# Designing a minibinder against a Rhodococcus serine recombinase

The target is a serine recombinase from Rhodococcus.

Target sequence: MSAATDRQWAVRDAVLRWLLAKTTEGYRSPILDADAIGAEVGWVASPLTRDEVVDASMFLFKENYVTGVPVMGIGIPRPMLTVAGRRVAKAGKPLRYKVDAHEAKVRRHLGGTAGRDIRDDDGGSEVKERMARPVTRR

Starting binder: SKLDKLEKAVNEVAANYDEDTAEQLQSIVLLLKEKKEKGDELTQELFQNVLKGLEVVIRKAGPEISEEEKERSIEELRAVVN

The structures and binding effects described here, however plausible, are computed predictions and have not been measured.

## Contacts along the target's loop

Binder Ile28, on helix 2, rests against target Pro77. How does predicted affinity change with Ile28 to Tyr?

It falls sharply, and the starting sequence remains the working design. The variant has no reliable placement on the target. The larger ring may be hard to accommodate in this particular sequence.

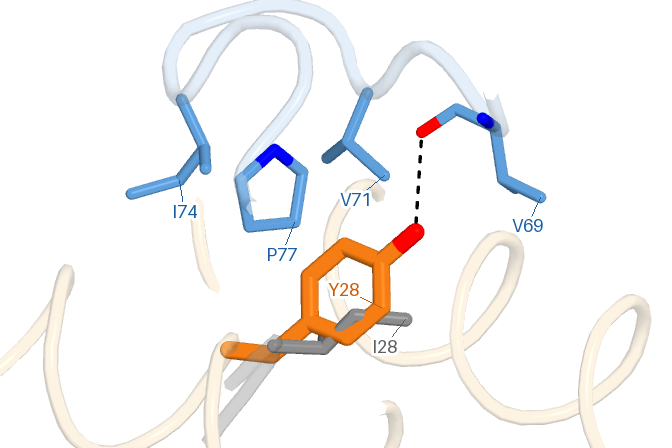
Binder Ile28 to Tyr, with the old side chain in gray, the new one in orange, and target Val69, Val71, Ile74 and Pro77 in blue. Each close-up shows one of several predicted models, with close polar atoms joined by dashes; some don't hold up in repeat predictions, and the text doesn't count them.

Binder Leu46, on helix 3, lies against target Gly73 and Ile74. If you tried Leu46 to Thr, what would you anticipate?

A decline in predicted binding, so leucine stays. Threonine only grazes Ile74. Being shorter and more polar, it probably covers this nonpolar patch less well.

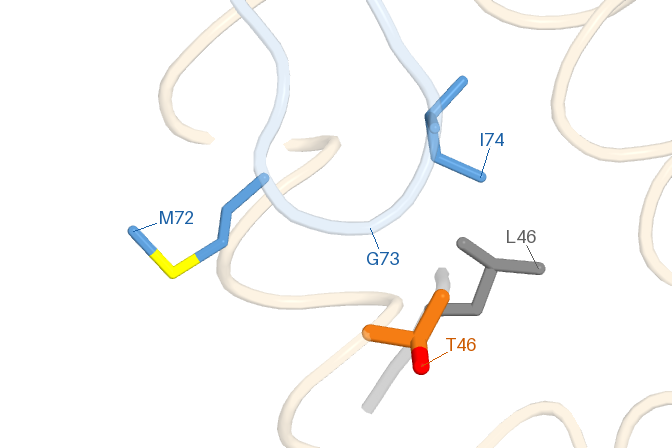
Binder Leu46 to Thr, beside target Met72, Gly73 and Ile74.

## Helix 2 and the target's arginines

Binder Glu23, on helix 2, forms a salt bridge with target Arg78. Is Glu23 to Lys expected to keep, gain or lose binding?

It is expected to gain binding, and becomes the working design. Lys23 lies against Arg78 without the salt bridge, while binder Leu32 picks up a contact with target Ile74. That added packing may help, but the local contacts do not explain why a like charge is favored.

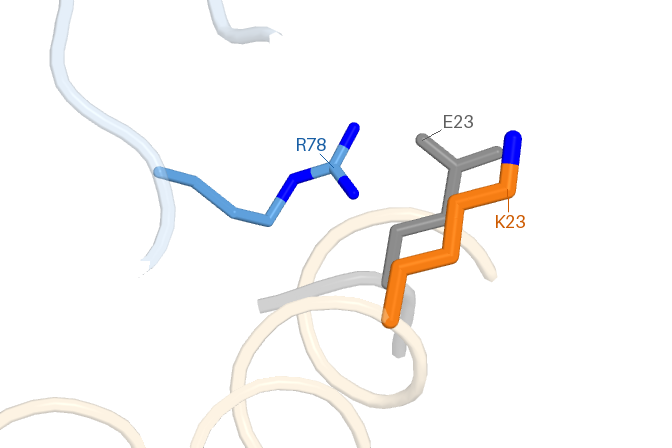
Binder Glu23 to Lys, beside target Arg78.

On helix 2, binder Lys23 touches target Arg78, and binder Leu31 touches target Ile74 and Pro77. Binder Glu69, on helix 4, has no lasting target contact. Would you expect Lys23 to Glu, Leu31 to Lys and Glu69 to Gln together to loosen the binder's hold?

No, the predicted hold tightens, and all three are carried forward. Glu23 regains its salt bridge, and Gln69 stays out of contact. Lys31 keeps leucine's contacts and adds a hydrogen bond to the backbone of target Leu32. Binder Ile28 shifts from target Pro77 to Val71, and binder Leu30 meets target Ile31. Lysine plausibly suits a site that rewards both a hydrocarbon stem and a polar tip, though this step isolates no single substitution.

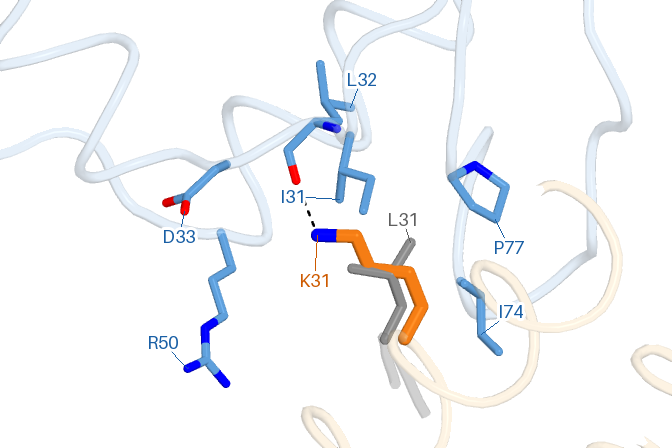
Binder Leu31 to Lys, with target residues including Ile31, Leu32, Ile74 and Pro77.

Binder Glu34, on helix 2, makes a hydrogen bond through its backbone to target Arg50. Hypothetically, would Glu34 to Asp make binding worse or better?

Worse, by prediction, so glutamate is retained. Asp34 hardly reaches Arg50, and binder Leu30 leaves target Ile31, although binder Asp40 gains a salt bridge with Arg50. Aspartate is less comfortable in helices and may disturb the local backbone.

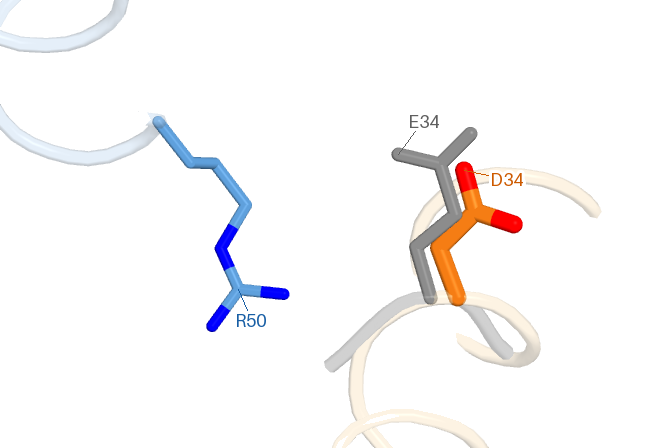
Binder Glu34 to Asp, beside target Arg50.

## Around target Val69, Val71, Arg78 and Ile31

Binder Ile28 sits against target Val71, and binder Gly53, on helix 3, brushes target Val69 and Val71. Binder Glu76, on helix 4, makes no persistent contact. Is the combination of Ile28 to Val, Gly53 to Ala and Glu76 to Gln affinity-enhancing, affinity-reducing or neutral?

Strongly affinity-reducing in the prediction, and none is kept. Val28 and Ala53 both touch Val71, while Gln76 remains uninvolved. Binder Val56 loses target Val69, and target Arg50 trades its bond to binder Glu34 for a salt bridge with binder Asp40. Alanine's methyl might displace helix 3, or the smaller valine might pack less well, but the effects cannot be separated.

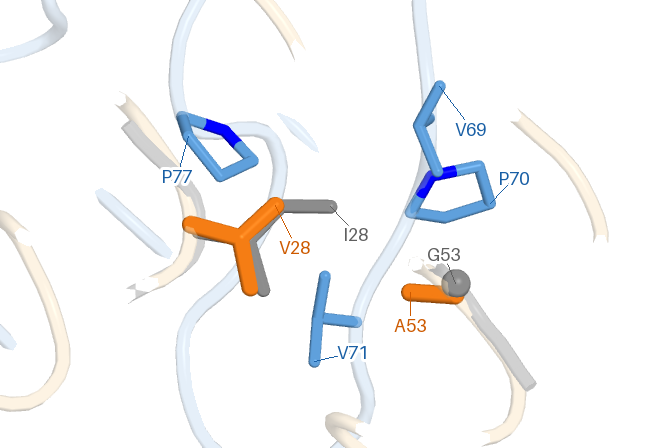
Binder Ile28 to Val and Gly53 to Ala, near target Val69, Pro70, Val71 and Pro77.

Binder Glu23 both leans on target Arg78 and pairs with its charge. How does predicted affinity respond to Glu23 to Tyr?

It falls steeply, and Glu23 stays. Tyrosine touches Arg78 but forms no salt bridge. Since lysine did well without that bridge in an earlier design, its loss may be only part of the reason, with the bulky ring perhaps fitting less well than a flexible chain.

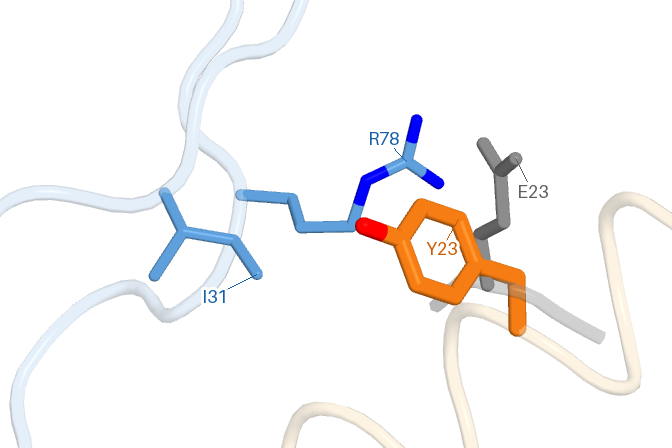
Binder Glu23 to Tyr, near target Ile31 and Arg78.

Binder Leu30, on helix 2, nestles against target Ile31. What outcome would you anticipate from Leu30 to Glu?

A decline in modelled binding, leaving the working design unchanged. Glu30 holds no steady contact with the target, probably because a carboxylate is a poor partner for isoleucine's hydrocarbon surface.

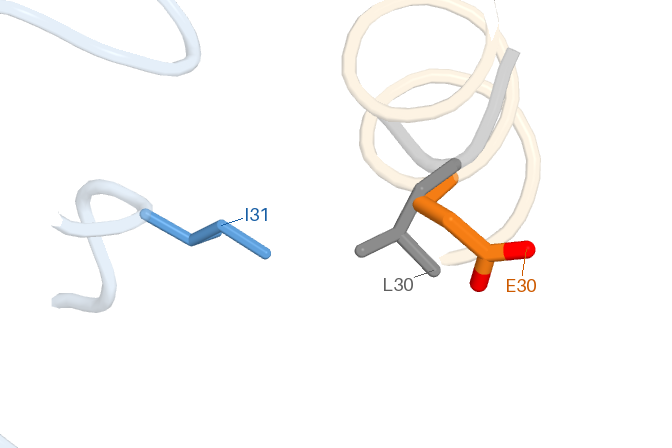
Binder Leu30 to Glu, beside target Ile31.

Binder Gln24, on helix 2, lies alongside target Arg78. Is Gln24 to Phe likely to keep, gain or lose binding?

It is predicted to lose a great deal and is set aside. Phe24 touches Arg78 and also target Val69, but binder Ile28 loses target Val71. The ring may win its extra contact at the expense of the neighboring fit.

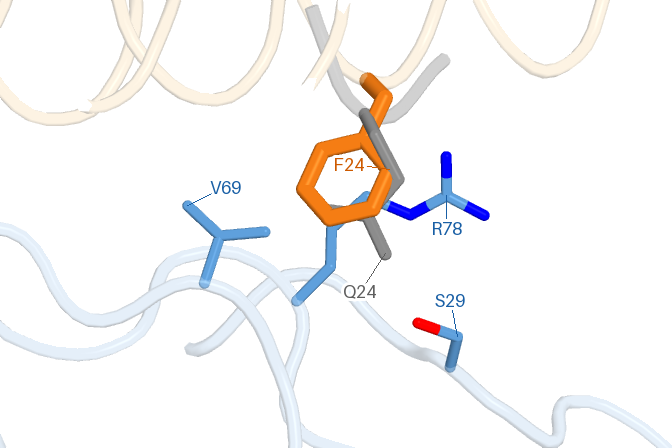
Binder Gln24 to Phe, near target Ser29, Val69 and Arg78.

## The target's backbone and the side chains around it

Binder Glu23 pairs with target Arg78. Binder Lys31 bonds to the backbone of target Leu32 and touches Ile74 and Pro77. Binder Asn49, on helix 3, rests on target Met72 and hydrogen-bonds to its backbone. Would Glu23 to Asp, Lys31 to Ser and Asn49 to Phe together loosen the hold?

Yes, the predicted hold loosens greatly, and all three are dropped. No convincing bound arrangement emerges. Aspartate and serine shorten the reach, and phenylalanine's side chain cannot replace asparagine's hydrogen bond, so any of them could contribute.

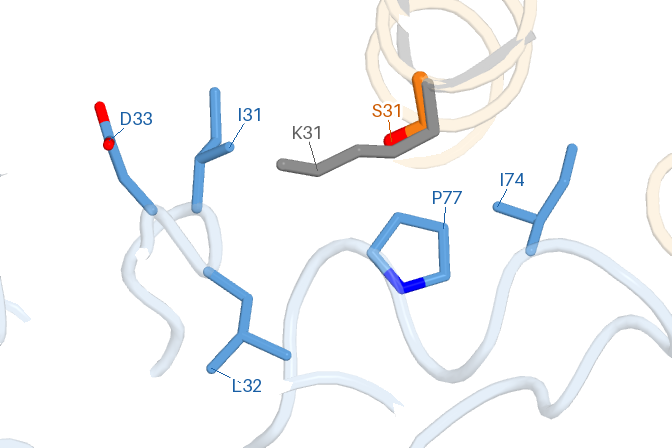
Binder Lys31 to Ser, overlaid on the earlier design's pose, near target Ile31, Leu32, Ile74 and Pro77.

Binder Asn49 touches target Met72 and bonds to its backbone. Would Asn49 to Gln alone make binding worse or better?

Far worse, as computed, so asparagine remains. The variant cannot be placed with confidence. Glutamine carries the same amide one carbon farther out, which suggests that the backbone bond depends on precise reach.

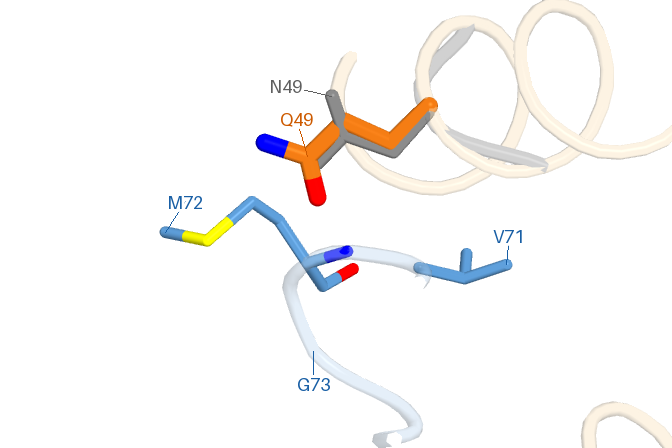
Binder Asn49 to Gln, overlaid on the earlier design's pose, beside target Val71, Met72 and Gly73.

Binder Lys31 contacts target Leu32, Ile74 and Pro77, binder Glu34 bonds to target Arg50, and binder Gly53 skims target Val69 and Val71. How would you categorise Lys31 to Trp, Glu34 to Asp and Gly53 to Ile together: affinity-enhancing, affinity-reducing or neutral?

Heavily affinity-reducing, by prediction, with no dependable complex, and the working design stands. Asp34 was already unfavorable alone. Tryptophan and isoleucine may add crowding, though their shares are unknown.

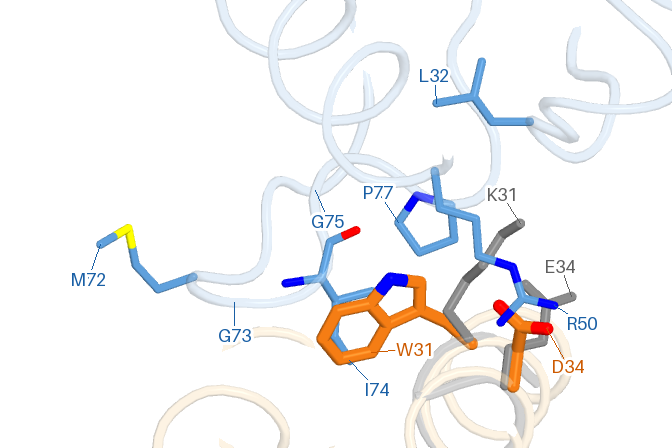
Binder Lys31 to Trp and Glu34 to Asp, overlaid on the earlier design's pose, near target Leu32, Arg50, Ile74 and Pro77.

Binder Lys35, on helix 2, hydrogen-bonds to the backbone of target Gly73. What happens to predicted affinity with Lys35 to Ser?

It drops markedly, so lysine is kept. Ser35 bonds to target Arg50 instead, and binder Glu34 loses its backbone bond to that arginine. Serine is probably too short to reach Gly73, and its new bond appears to be a poor exchange.

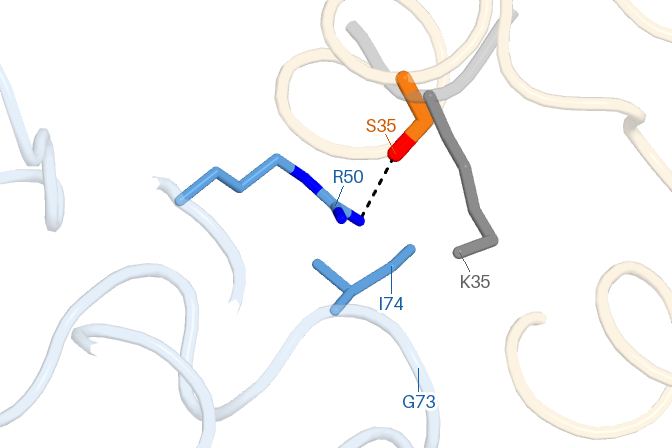
Binder Lys35 to Ser, near target Arg50, Gly73 and Ile74.

In the working design, binder Ile28 rests on target Val71. If you tried Ile28 to Tyr in this setting, what would you anticipate?

An improvement in predicted binding, and Tyr28 joins the working design. It lies against target Val71 and Pro77 and hydrogen-bonds to the backbone of Val69. Binder Gln24 gains a bond to the backbone of target Arg78, and binder Ser27 and Lys31 gain contacts with target Pro77 and Ile31, respectively. Binder Asn49 stops packing against target Met72 but keeps its hydrogen bond.

The same substitution fared very poorly in the starting design, which lacked only Lys31 and Gln69. Lys31, being at the interface, more plausibly seats helix 2 so that both ring and hydroxyl find partners.

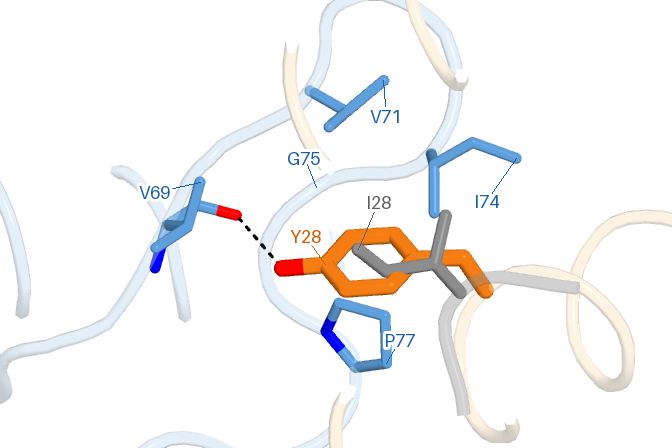
Binder Ile28 to Tyr, near target Val69, Val71, Ile74, Gly75 and Pro77.

Binder Asn49 now holds target Met72 only through the backbone hydrogen bond. Is Asn49 to Val expected to keep, gain or lose binding?

A large loss is expected, and the substitution is discarded. The binder finds no well-defined position. Valine's side chain cannot hydrogen-bond, so together with the glutamine result this points to a need for a polar group at asparagine's distance.

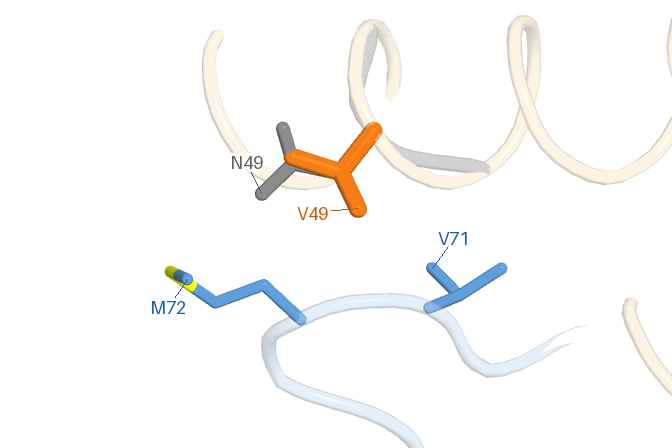
Binder Asn49 to Val, overlaid on the earlier design's pose, beside target Val71 and Met72.

Binder Val50, on helix 3, makes only glancing contact with target Val71 and Ile74. Would you expect Val50 to Phe to loosen the hold?

Yes, the modelled hold is much looser, and valine stays. No trustworthy bound structure results. A light contact need not mean spare room, and the ring may crowd the target's loop or the binder's own helices.

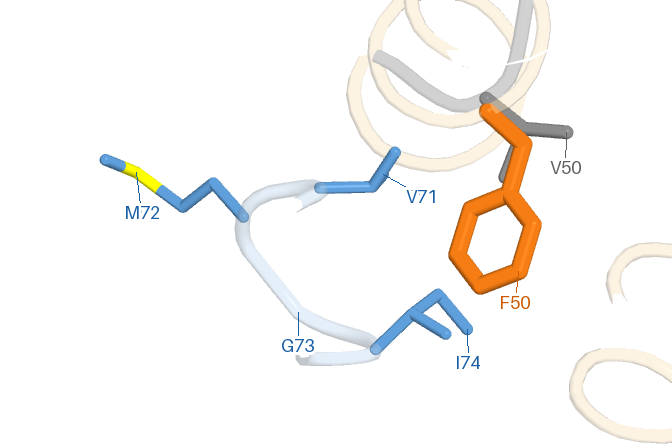
Binder Val50 to Phe, overlaid on the earlier design's pose, near target Val71, Met72, Gly73 and Ile74.

Binder Lys5, on helix 1, has no regular target contact, and binder Glu23 pairs with target Arg78. Binder Lys31 touches target Ile31, Ile74 and Pro77 and bonds to the backbone of target Leu32. Would Lys5 to Arg, Glu23 to Met and Lys31 to Tyr together make binding worse or better?

Far worse in the prediction, and none is adopted. The variant's placement is uncertain. Removing both the carboxylate at 23 and the amine at 31 is a plausible cause, but no one substitution can be blamed.

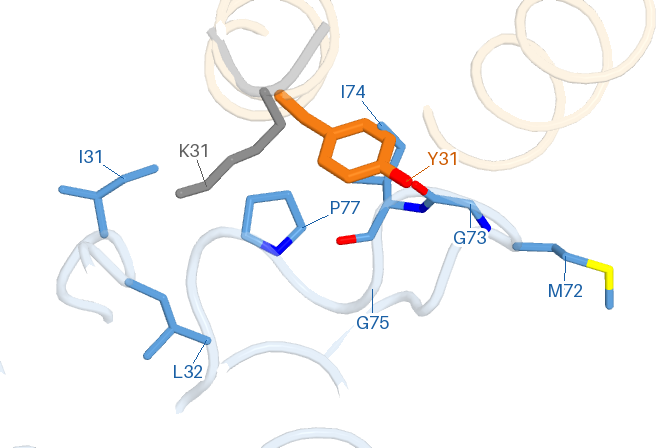
Binder Lys31 to Tyr, overlaid on the earlier design's pose, near target Ile31, Leu32, Ile74 and Pro77.

## The interface as a whole

The best design overall carries Ile28 to Tyr, Leu31 to Lys and Glu69 to Gln. It is predicted to bind far better than the start, with a confidently modelled interface.

Final binder: SKLDKLEKAVNEVAANYDEDTAEQLQSYVLKLKEKKEKGDELTQELFQNVLKGLEVVIRKAGPEISEEQKERSIEELRAVVN

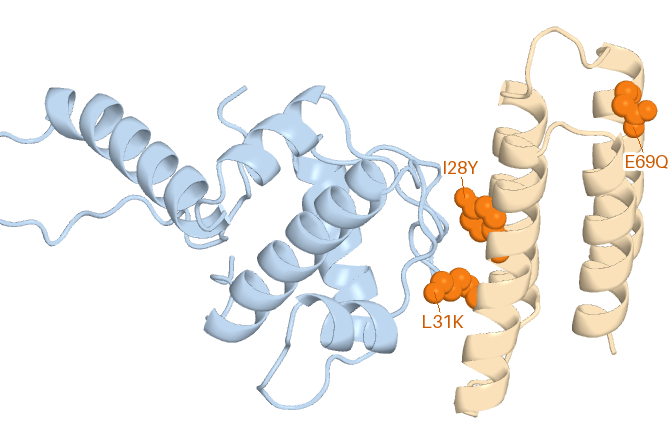
The final complex, with the target in pale blue, the binder in pale orange and the side chains that differ from the start as orange spheres.

The predictions favor a binder that covers the target's nonpolar loop residues while hydrogen-bonding to the backbone beside them. On helix 2, Tyr28 and Lys31 do both, although tyrosine is favored only once Lys31 and Gln69 are present. Binder Gln24, Lys35 and Asn49 supply polar groups that reach the backbone of target Arg78, Gly73 and Met72, respectively. Binder position 23 appears to suit a long, flexible, charged side chain, with glutamate providing a salt bridge to Arg78.

Aliphatic side chains provide much of the remaining cover: binder Leu30 on target Ile31, binder Leu32 and Leu46 on target Ile74, and binder Val56 and Val57 on target Val69.

In the binder, the predictions disfavor aromatic rings at 23, 24 and 50, polar replacements at 30 and 46, shorter side chains at 34 and 35, and every tested replacement of Asn49. Enlarging Gly53 or replacing Lys31 also fares poorly, though both were tried only alongside other substitutions.